# Side-chain substitutions in a minibinder against the phosphatase KdsC

An exposed β-strand poses a double chemical problem: a binder must satisfy its backbone hydrogen bonds while accommodating the side chains around it. At this site on 3-deoxy-D-manno-octulosonate 8-phosphate phosphatase KdsC, from the FCB group of bacteria, hydrophobic and charged residues lie side by side, with a helix nearby.

Target sequence: MKKIPASLRKKLKEVELLILDVDGVLTDNNLFIGTDGLEFKRFDVPDGMGIAFAMRAGLKIAFVSGRPSPATTARARELGVKDLFQDPGSKVAVYEKLKKKYKLRDYQIAFMGDEVVDLKVMRRAGLSIAVPNSYKPVEEVADFVTEKRGGYGAVREVVEMILLAKGIKLLDLVR

Starting minibinder, 79 residues: MVIIRIKVKDKDGIPLKVFIFTFKKEFFSASMIKKQIEIVVKIMRKDSGDDDDDSYTLKVEQLDPDGSKVLKSVTVSVS

Computed backbone of the complex, before any changes:
Amino acid sequence: MKKIPASLRKKLKEVELLILDVDGVLTDNNLFIGTDGLEFKRFDVPDGMGIAFAMRAGLKIAFVSGRPSPATTARARELGVKDLFQDPGSKVAVYEKLKKKYKLRDYQIAFMGDEVVDLKVMRRAGLSIAVPNSYKPVEEVADFVTEKRGGYGAVREVVEMILLAKGIKLLDLVR
Amino acid sequence: MVIIRIKVKDKDGIPLKVFIFTFKKEFFSASMIKKQIEIVVKIMRKDSGDDDDDSYTLKVEQLDPDGSKVLKSVTVSVS
């Protein structure tokens, strides 16, 4: 945390909405499809706790996915995330909808992505974040790349960075 | 549709991962639950990298079709 450049710390402090891609960010890059319509996703528990802490601190959280999945719906409901968009046609359209809904400016919005389809949104967001398992050009656009992979604590890492930059201690969010 | 959520803890009770399985079926048998447990354990042991004998506690929950409510659950220990 003490290693974060001042310019990045300023961007983190201003974040009021964190928009998360699902596959490759909340999960790893593996897609598990079996016979008879079986599908499963594996989510990281520390990420879930991070999302809960973020929401308690007043940070808005949204999930955006190009692939509809009942597993994603169940995870969002488990975490109390109400801004869930699956197969939206355009992630830019979702970004603009949320920006208007919460009356935010671009500098107040962070986007975490891992794939080419995220590039347009990442270029609009005030803070763009990639994971180490990202497609390489996505990493090059991002303001930074997390140390932890998608599905292995990357979202928890970002939430903790934001809260620290805002001077919010995790202990103050525990009940 | 059937939704099965498996919450994984290590031997010390530390929560690790949540697996959510979905099936385009009206019915889900006990043998299918056993298969999902085996998949979860295999994936978790591969992640650990050090030891095929890692122990886990799995909370296996069947959710309603929209994922809101736990219809039934069982806890299984695997060593």

All structures here are computed, so every effect on binding is a prediction rather than a measurement.

The binder's second strand initially pairs with target Glu39 through Val45. Its helix covers target Phe40 and Arg42, and its first strand reaches target Glu78. Each variant is made from the running best, at first the starting design.

## 1. Positions 20 and 47

This variant has alanine in place of Ile20 and phenylalanine in place of Asp47. Binder Ile20, in the second strand, pairs with the backbone of target Lys41 and rests against Phe43, Ala71, Ala74 and Arg75. In the binder helix, Asp47 forms a salt bridge with target Arg42 and both contacts and hydrogen-bonds to Tyr152.

Following these substitutions, the binder is predicted to bind far more weakly. No reliable complex emerges. Lost hydrophobic burial and lost charge pairing are both plausible causes.

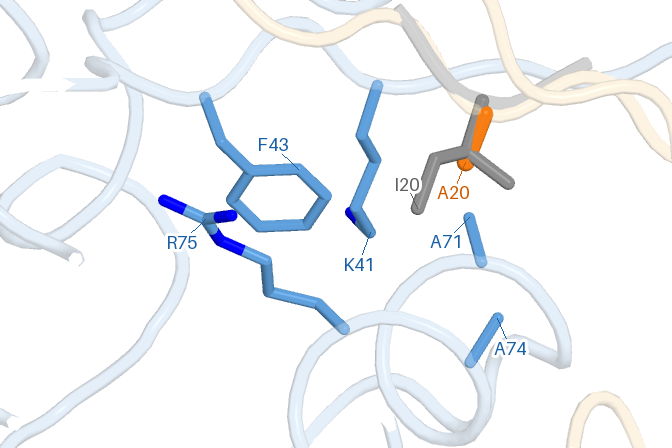
Alanine in place of binder Ile20, with the old side chain gray, the new one orange, and target Lys41, Phe43, Ala71, Ala74 and Arg75 blue. These views use one predicted model apiece and draw its polar contacts as dashes; the discussion ignores those that don't recur across predictions.

## 2. Position 3

Asparagine in place of Ile3 alters a first-strand residue with no persistent target contact. The prediction is reduced binding.

Asn3 only grazes target Pro70, and binder Thr22 loses contact with target Ala71. Asparagine, being polar and less suited to strands, may unsettle the binder's sheet.

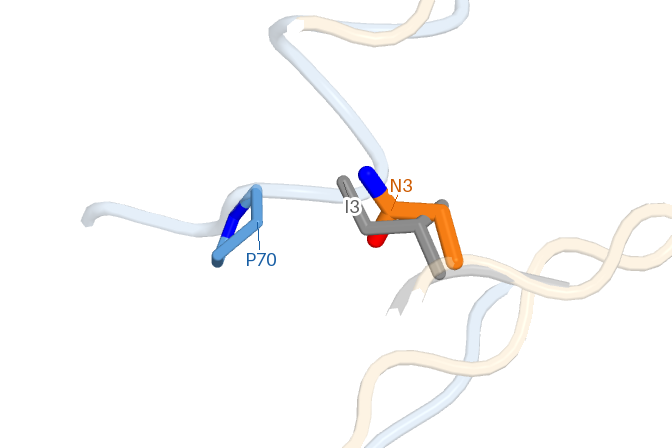
Asparagine in place of binder Ile3, with target Pro70.

## 3. Positions 47 and 66

This variant carries leucine in place of Asp47 and glutamine in place of Asp66. Binder Asp47 engages target Arg42 and Tyr152, while Asp66, in a binder loop, makes a salt bridge and a backbone hydrogen bond to target Arg77. The sequence is modelled as binding more loosely.

Leu47 still lies against target Tyr152 and Gln66 keeps the backbone bond, but the salt bridges and the hydrogen bond to Tyr152 disappear. Losing these polar interactions probably explains the decline.

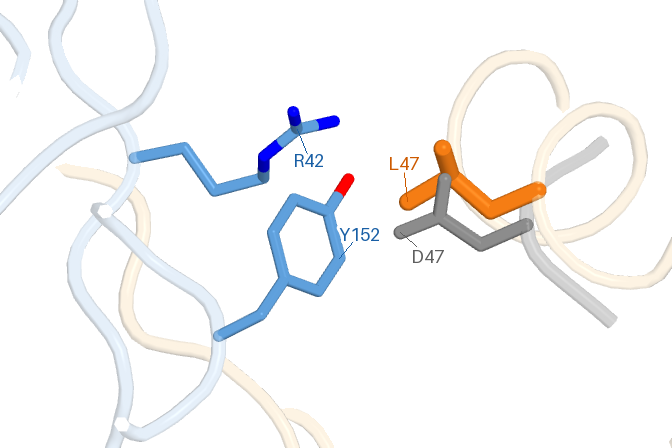
Leucine in place of binder Asp47, with target Arg42 and Tyr152.

## 4. Position 66

Glutamate in place of Asp66 lengthens the acidic side chain paired with target Arg77. The expectation is that binding stays about the same.

Glu66 retains the backbone hydrogen bond but not the salt bridge, which therefore seems dispensable. This points toward position 47 as the source of the loss in variant 3, although glutamine there also removes a charge that glutamate keeps.

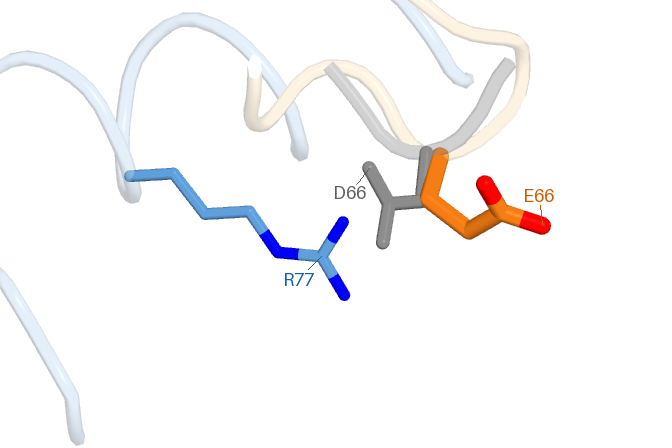
Glutamate in place of binder Asp66, with target Arg77.

## 5. Position 19

Tyrosine in place of Phe19 adds a hydroxyl to a second-strand ring lying against target Phe40 and Arg42. Relative to the running best, it is predicted to be roughly neutral.

Tyr19 preserves this packing and hydrogen-bonds to target Arg42. The new bond may merely repay the cost of taking the hydroxyl out of water.

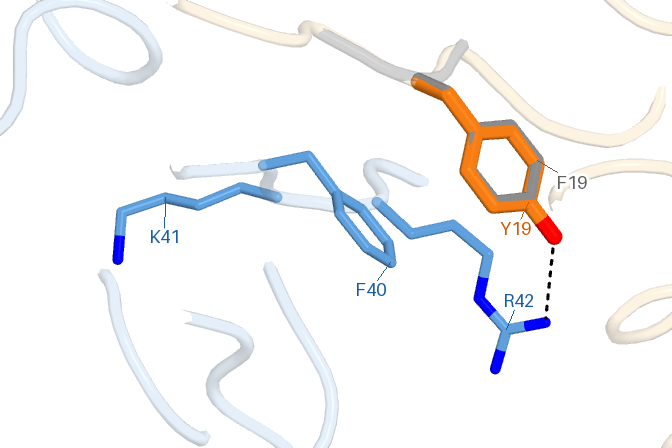
Tyrosine in place of binder Phe19, with target Phe40, Lys41 and Arg42.

## 6. Position 3

Phenylalanine in place of Ile3 enlarges a side chain that has no lasting contact with the target. Following this substitution, the binder is predicted to bind about as strongly as before.

Phe3 reaches target Pro70 and Ala74 without evident benefit. Together with variant 2, this suggests that a hydrophobic, strand-forming residue matters more here than direct contact.

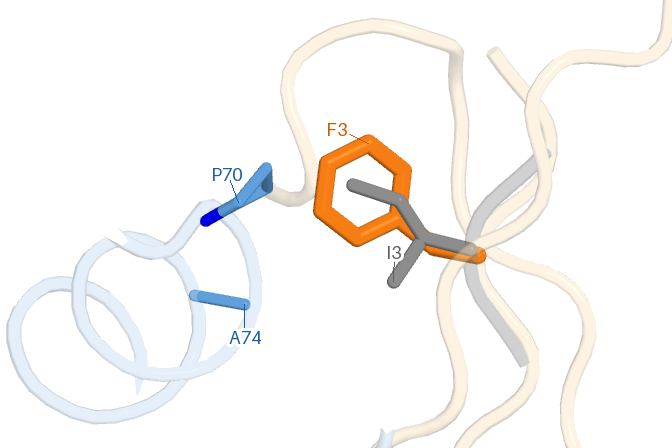
Phenylalanine in place of binder Ile3, with target Pro70 and Ala74.

## 7. Positions 15 and 19

The substitutions are lysine in place of Pro15, a loop residue touching target Val45, and glutamine in place of Phe19, which covers target Phe40 and Arg42. The computed outcome is greatly reduced binding.

The binder cannot be placed with confidence. Losing proline may loosen the entry to the pairing strand, and glutamine lacks a broad aromatic face, but these effects are not separated.

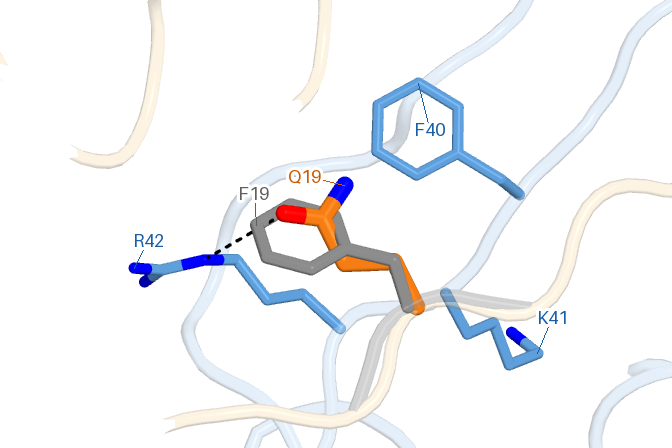
Glutamine in place of binder Phe19, with target Phe40, Lys41 and Arg42.

## 8. Position 44

Glutamate in place of Met44 puts a charge at a helix position that has no steady partner on the target. This sequence is predicted to bind more tightly and becomes the running best.

Glu44 joins binder Asp47 in salt-bridging target Arg42, and binder Ile43 now touches that arginine too. Binder Lys17 loses its hydrogen bond to the backbone of target Gly151, and its positive charge sits close to the arginine's. The added charge pairing apparently outweighs these costs.

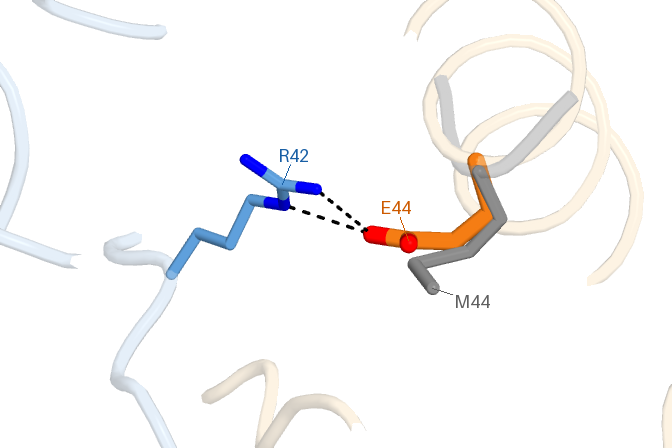
Glutamate in place of binder Met44, with target Arg42.

## 9. Position 22

Arginine in place of Thr22 changes a second-strand residue that hydrogen-bonds to the backbone of target Glu39, through both main chain and side chain, and contacts target Pro70 and Ala71. Binding is expected to weaken sharply.

No dependable bound arrangement results. The space between the target's strand and helix may be too tight for a long, charged side chain.

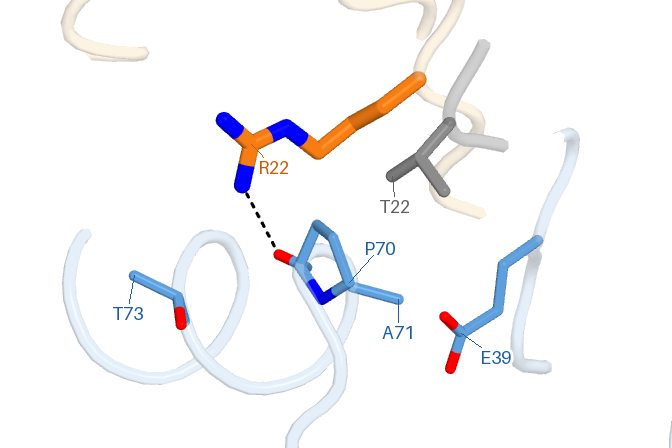
Arginine in place of binder Thr22, with target Glu39, Pro70, Ala71 and Thr73.

## 10. Positions 16 and 19

This variant has tyrosine in place of both Leu16 and Phe19. The former pairs with the backbone of target Val45 at the start of the second strand, and the latter lies on target Phe40 and Arg42. Against the running best, the combination is predicted to be strongly detrimental.

The complex is too uncertain to show contacts. Since Tyr19 alone is tolerated in variant 5, the bulk of Tyr16 is the likelier cause, though that earlier comparison lacks binder Glu44.

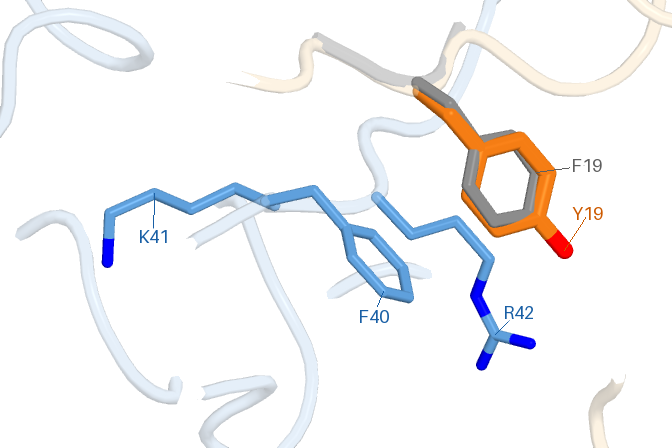
Tyrosine in place of binder Phe19, with target Phe40, Lys41 and Arg42.

## 11. Positions 22 and 36

Serine in place of Thr22 accompanies leucine in place of Gln36. The threonine meets target Glu39, Pro70 and Ala71, while the glutamine, in the binder helix, brushes target Leu38. Following these substitutions, predicted binding is stronger, and both are carried forward.

Ser22 keeps the backbone pairing and the contact with target Pro70, but gives up the side-chain hydrogen bond and the contact with target Ala71. Leu36 has no consistent target contact in this model. The contacts thus do not explain the gain, which could reflect an easier fit for serine or a helix steadied by leucine.

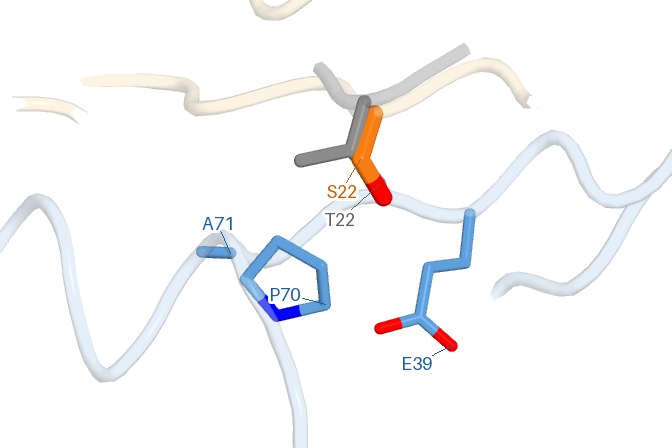
Serine in place of binder Thr22, with target Glu39, Pro70 and Ala71.

## 12. Position 43

Leucine in place of Ile43 reshapes a helix side chain resting on target Phe40 and Arg42. The prediction is essentially no effect on binding.

Leu43 touches only target Phe40, and the charge of binder Lys17 is no longer close to target Arg42. Lost packing and relieved repulsion may cancel, or both may be minor. Ile43 is retained.

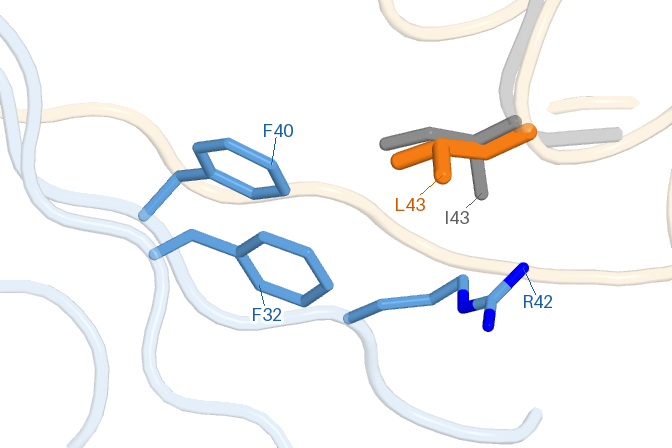
Leucine in place of binder Ile43, with target Phe32, Phe40 and Arg42.

## 13. Position 67

Alanine in place of Gly67 adds a methyl group to a loop residue that skims target Ala74 and Arg77. The resulting sequence is computed to bind more tightly and becomes the running best.

Ala67 settles against target Ala74, and elsewhere binder Phe27 gains contact with target Asp36. The methyl probably fills a small gap and may also stiffen the loop.

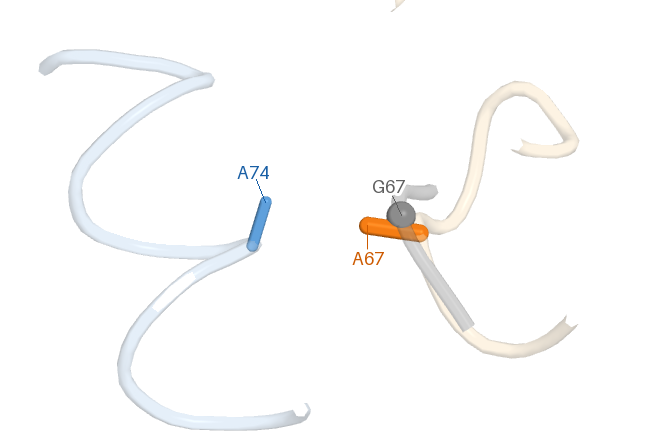
Alanine in place of binder Gly67, with target Ala74.

## 14. Position 21

Glutamate in place of Phe21 exchanges a second-strand ring, packed against target Leu38 and Phe40, for a carboxylate. The expectation is much weaker binding.

Modelling finds no convincing placement. The substitution likely strips a hydrophobic patch of its cover and sets a charge against it.

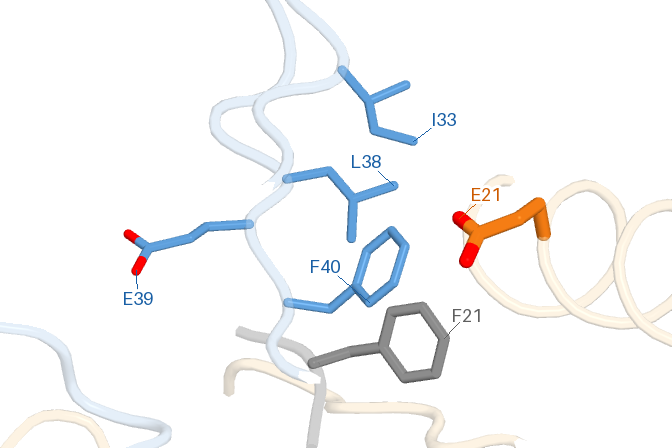
Glutamate in place of binder Phe21, laid onto the earlier design's pose, with target Ile33, Leu38, Glu39 and Phe40.

## 15. Positions 17 and 66

This variant has isoleucine in place of Lys17 and methionine in place of Asp66. The second-strand lysine salt-bridges target Asp44 and lies along Arg42 and Tyr152, while the aspartate now makes only its backbone bond to target Arg77. Relative to the running best, the pair is predicted to be detrimental.

Ile17 contacts target Arg42 and Phe43, and Met66 adds packing against target Arg77. Binder Lys24 gains contact with target Gly37, but binder Phe27, Leu36 and Ile43 lose theirs with target Asp36, Leu38 and Arg42, respectively. The missing salt bridge may cost more than removing the like-charge repulsion saves, although neither substitution is isolated.

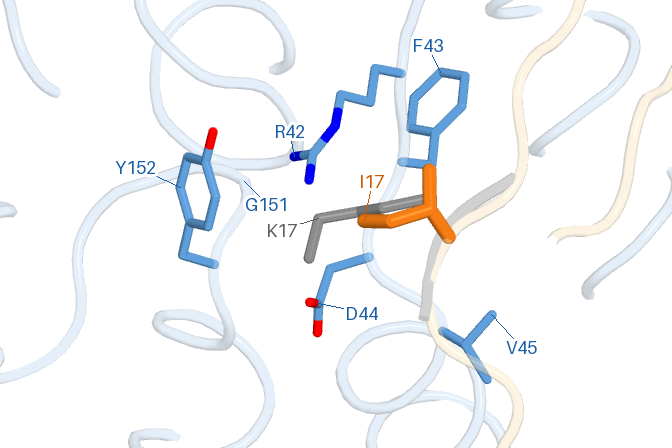
Isoleucine in place of binder Lys17, with target Arg42, Phe43, Asp44 and Tyr152.

## 16. Position 32

Tyrosine in place of Met32 alters a helix residue in marginal contact with target Asp36. Following this substitution, predicted binding is about as strong as before, and Met32 is retained.

Tyr32 hydrogen-bonds to target Asp36, but water probably competes well for such a bond at the interface rim.

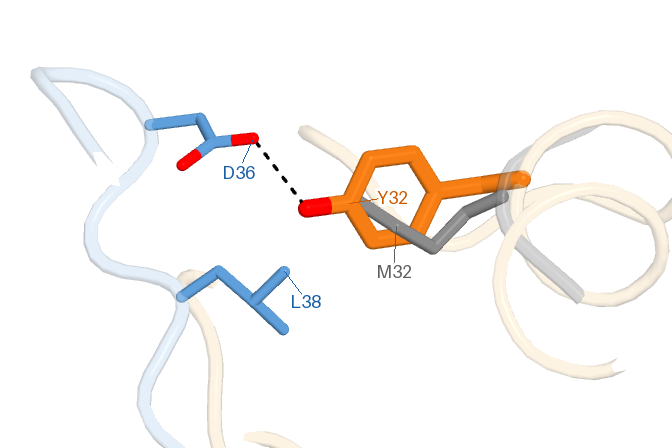
Tyrosine in place of binder Met32, with target Asp36 and Leu38.

## The resulting design

The overall best carries Ser22, Leu36, Glu44 and Ala67 and is predicted to bind far better than the starting design. In its confidently modelled interface, binder Leu36 does contact target Leu38, and binder Lys35 salt-bridges target Asp36.

Final sequence: MVIIRIKVKDKDGIPLKVFIFSFKKEFFSASMIKKLIEIVVKIERKDSGDDDDDSYTLKVEQLDPDASKVLKSVTVSVS

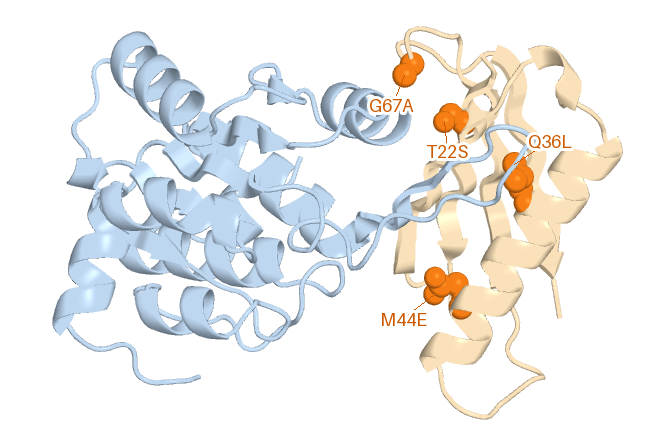
The whole final complex, with the target pale blue, the binder pale orange, and side chains that differ from the start as orange spheres.

## What this target wants from a binder

The predictions favor a strand whose backbone pairs with the target through binder positions 16, 18, 20 and 22. Hydrophobic side chains accompany this pairing: aromatic rings at 19 and 21 over target Phe40 and its neighbors, and isoleucine at 20 against the target helix. The evidence is most direct for position 21.

Charge complementarity is also favored, with acids at binder positions 44 and 47 around target Arg42 and, probably, lysine at 17 facing target Asp44. Small residues suit binder positions 22 and 67, beside target Pro70 and Ala74, while positions 3 and 43 accept alternative hydrophobic side chains.

The predictions disfavor a carboxylate at 21, a long charged residue at 22, a small polar residue at 3 and, less certainly, an aromatic ring at 16. Extra hydrogen bonds from tyrosine at 19 or 32 bring no predicted gain, so a new contact need not mean a better design.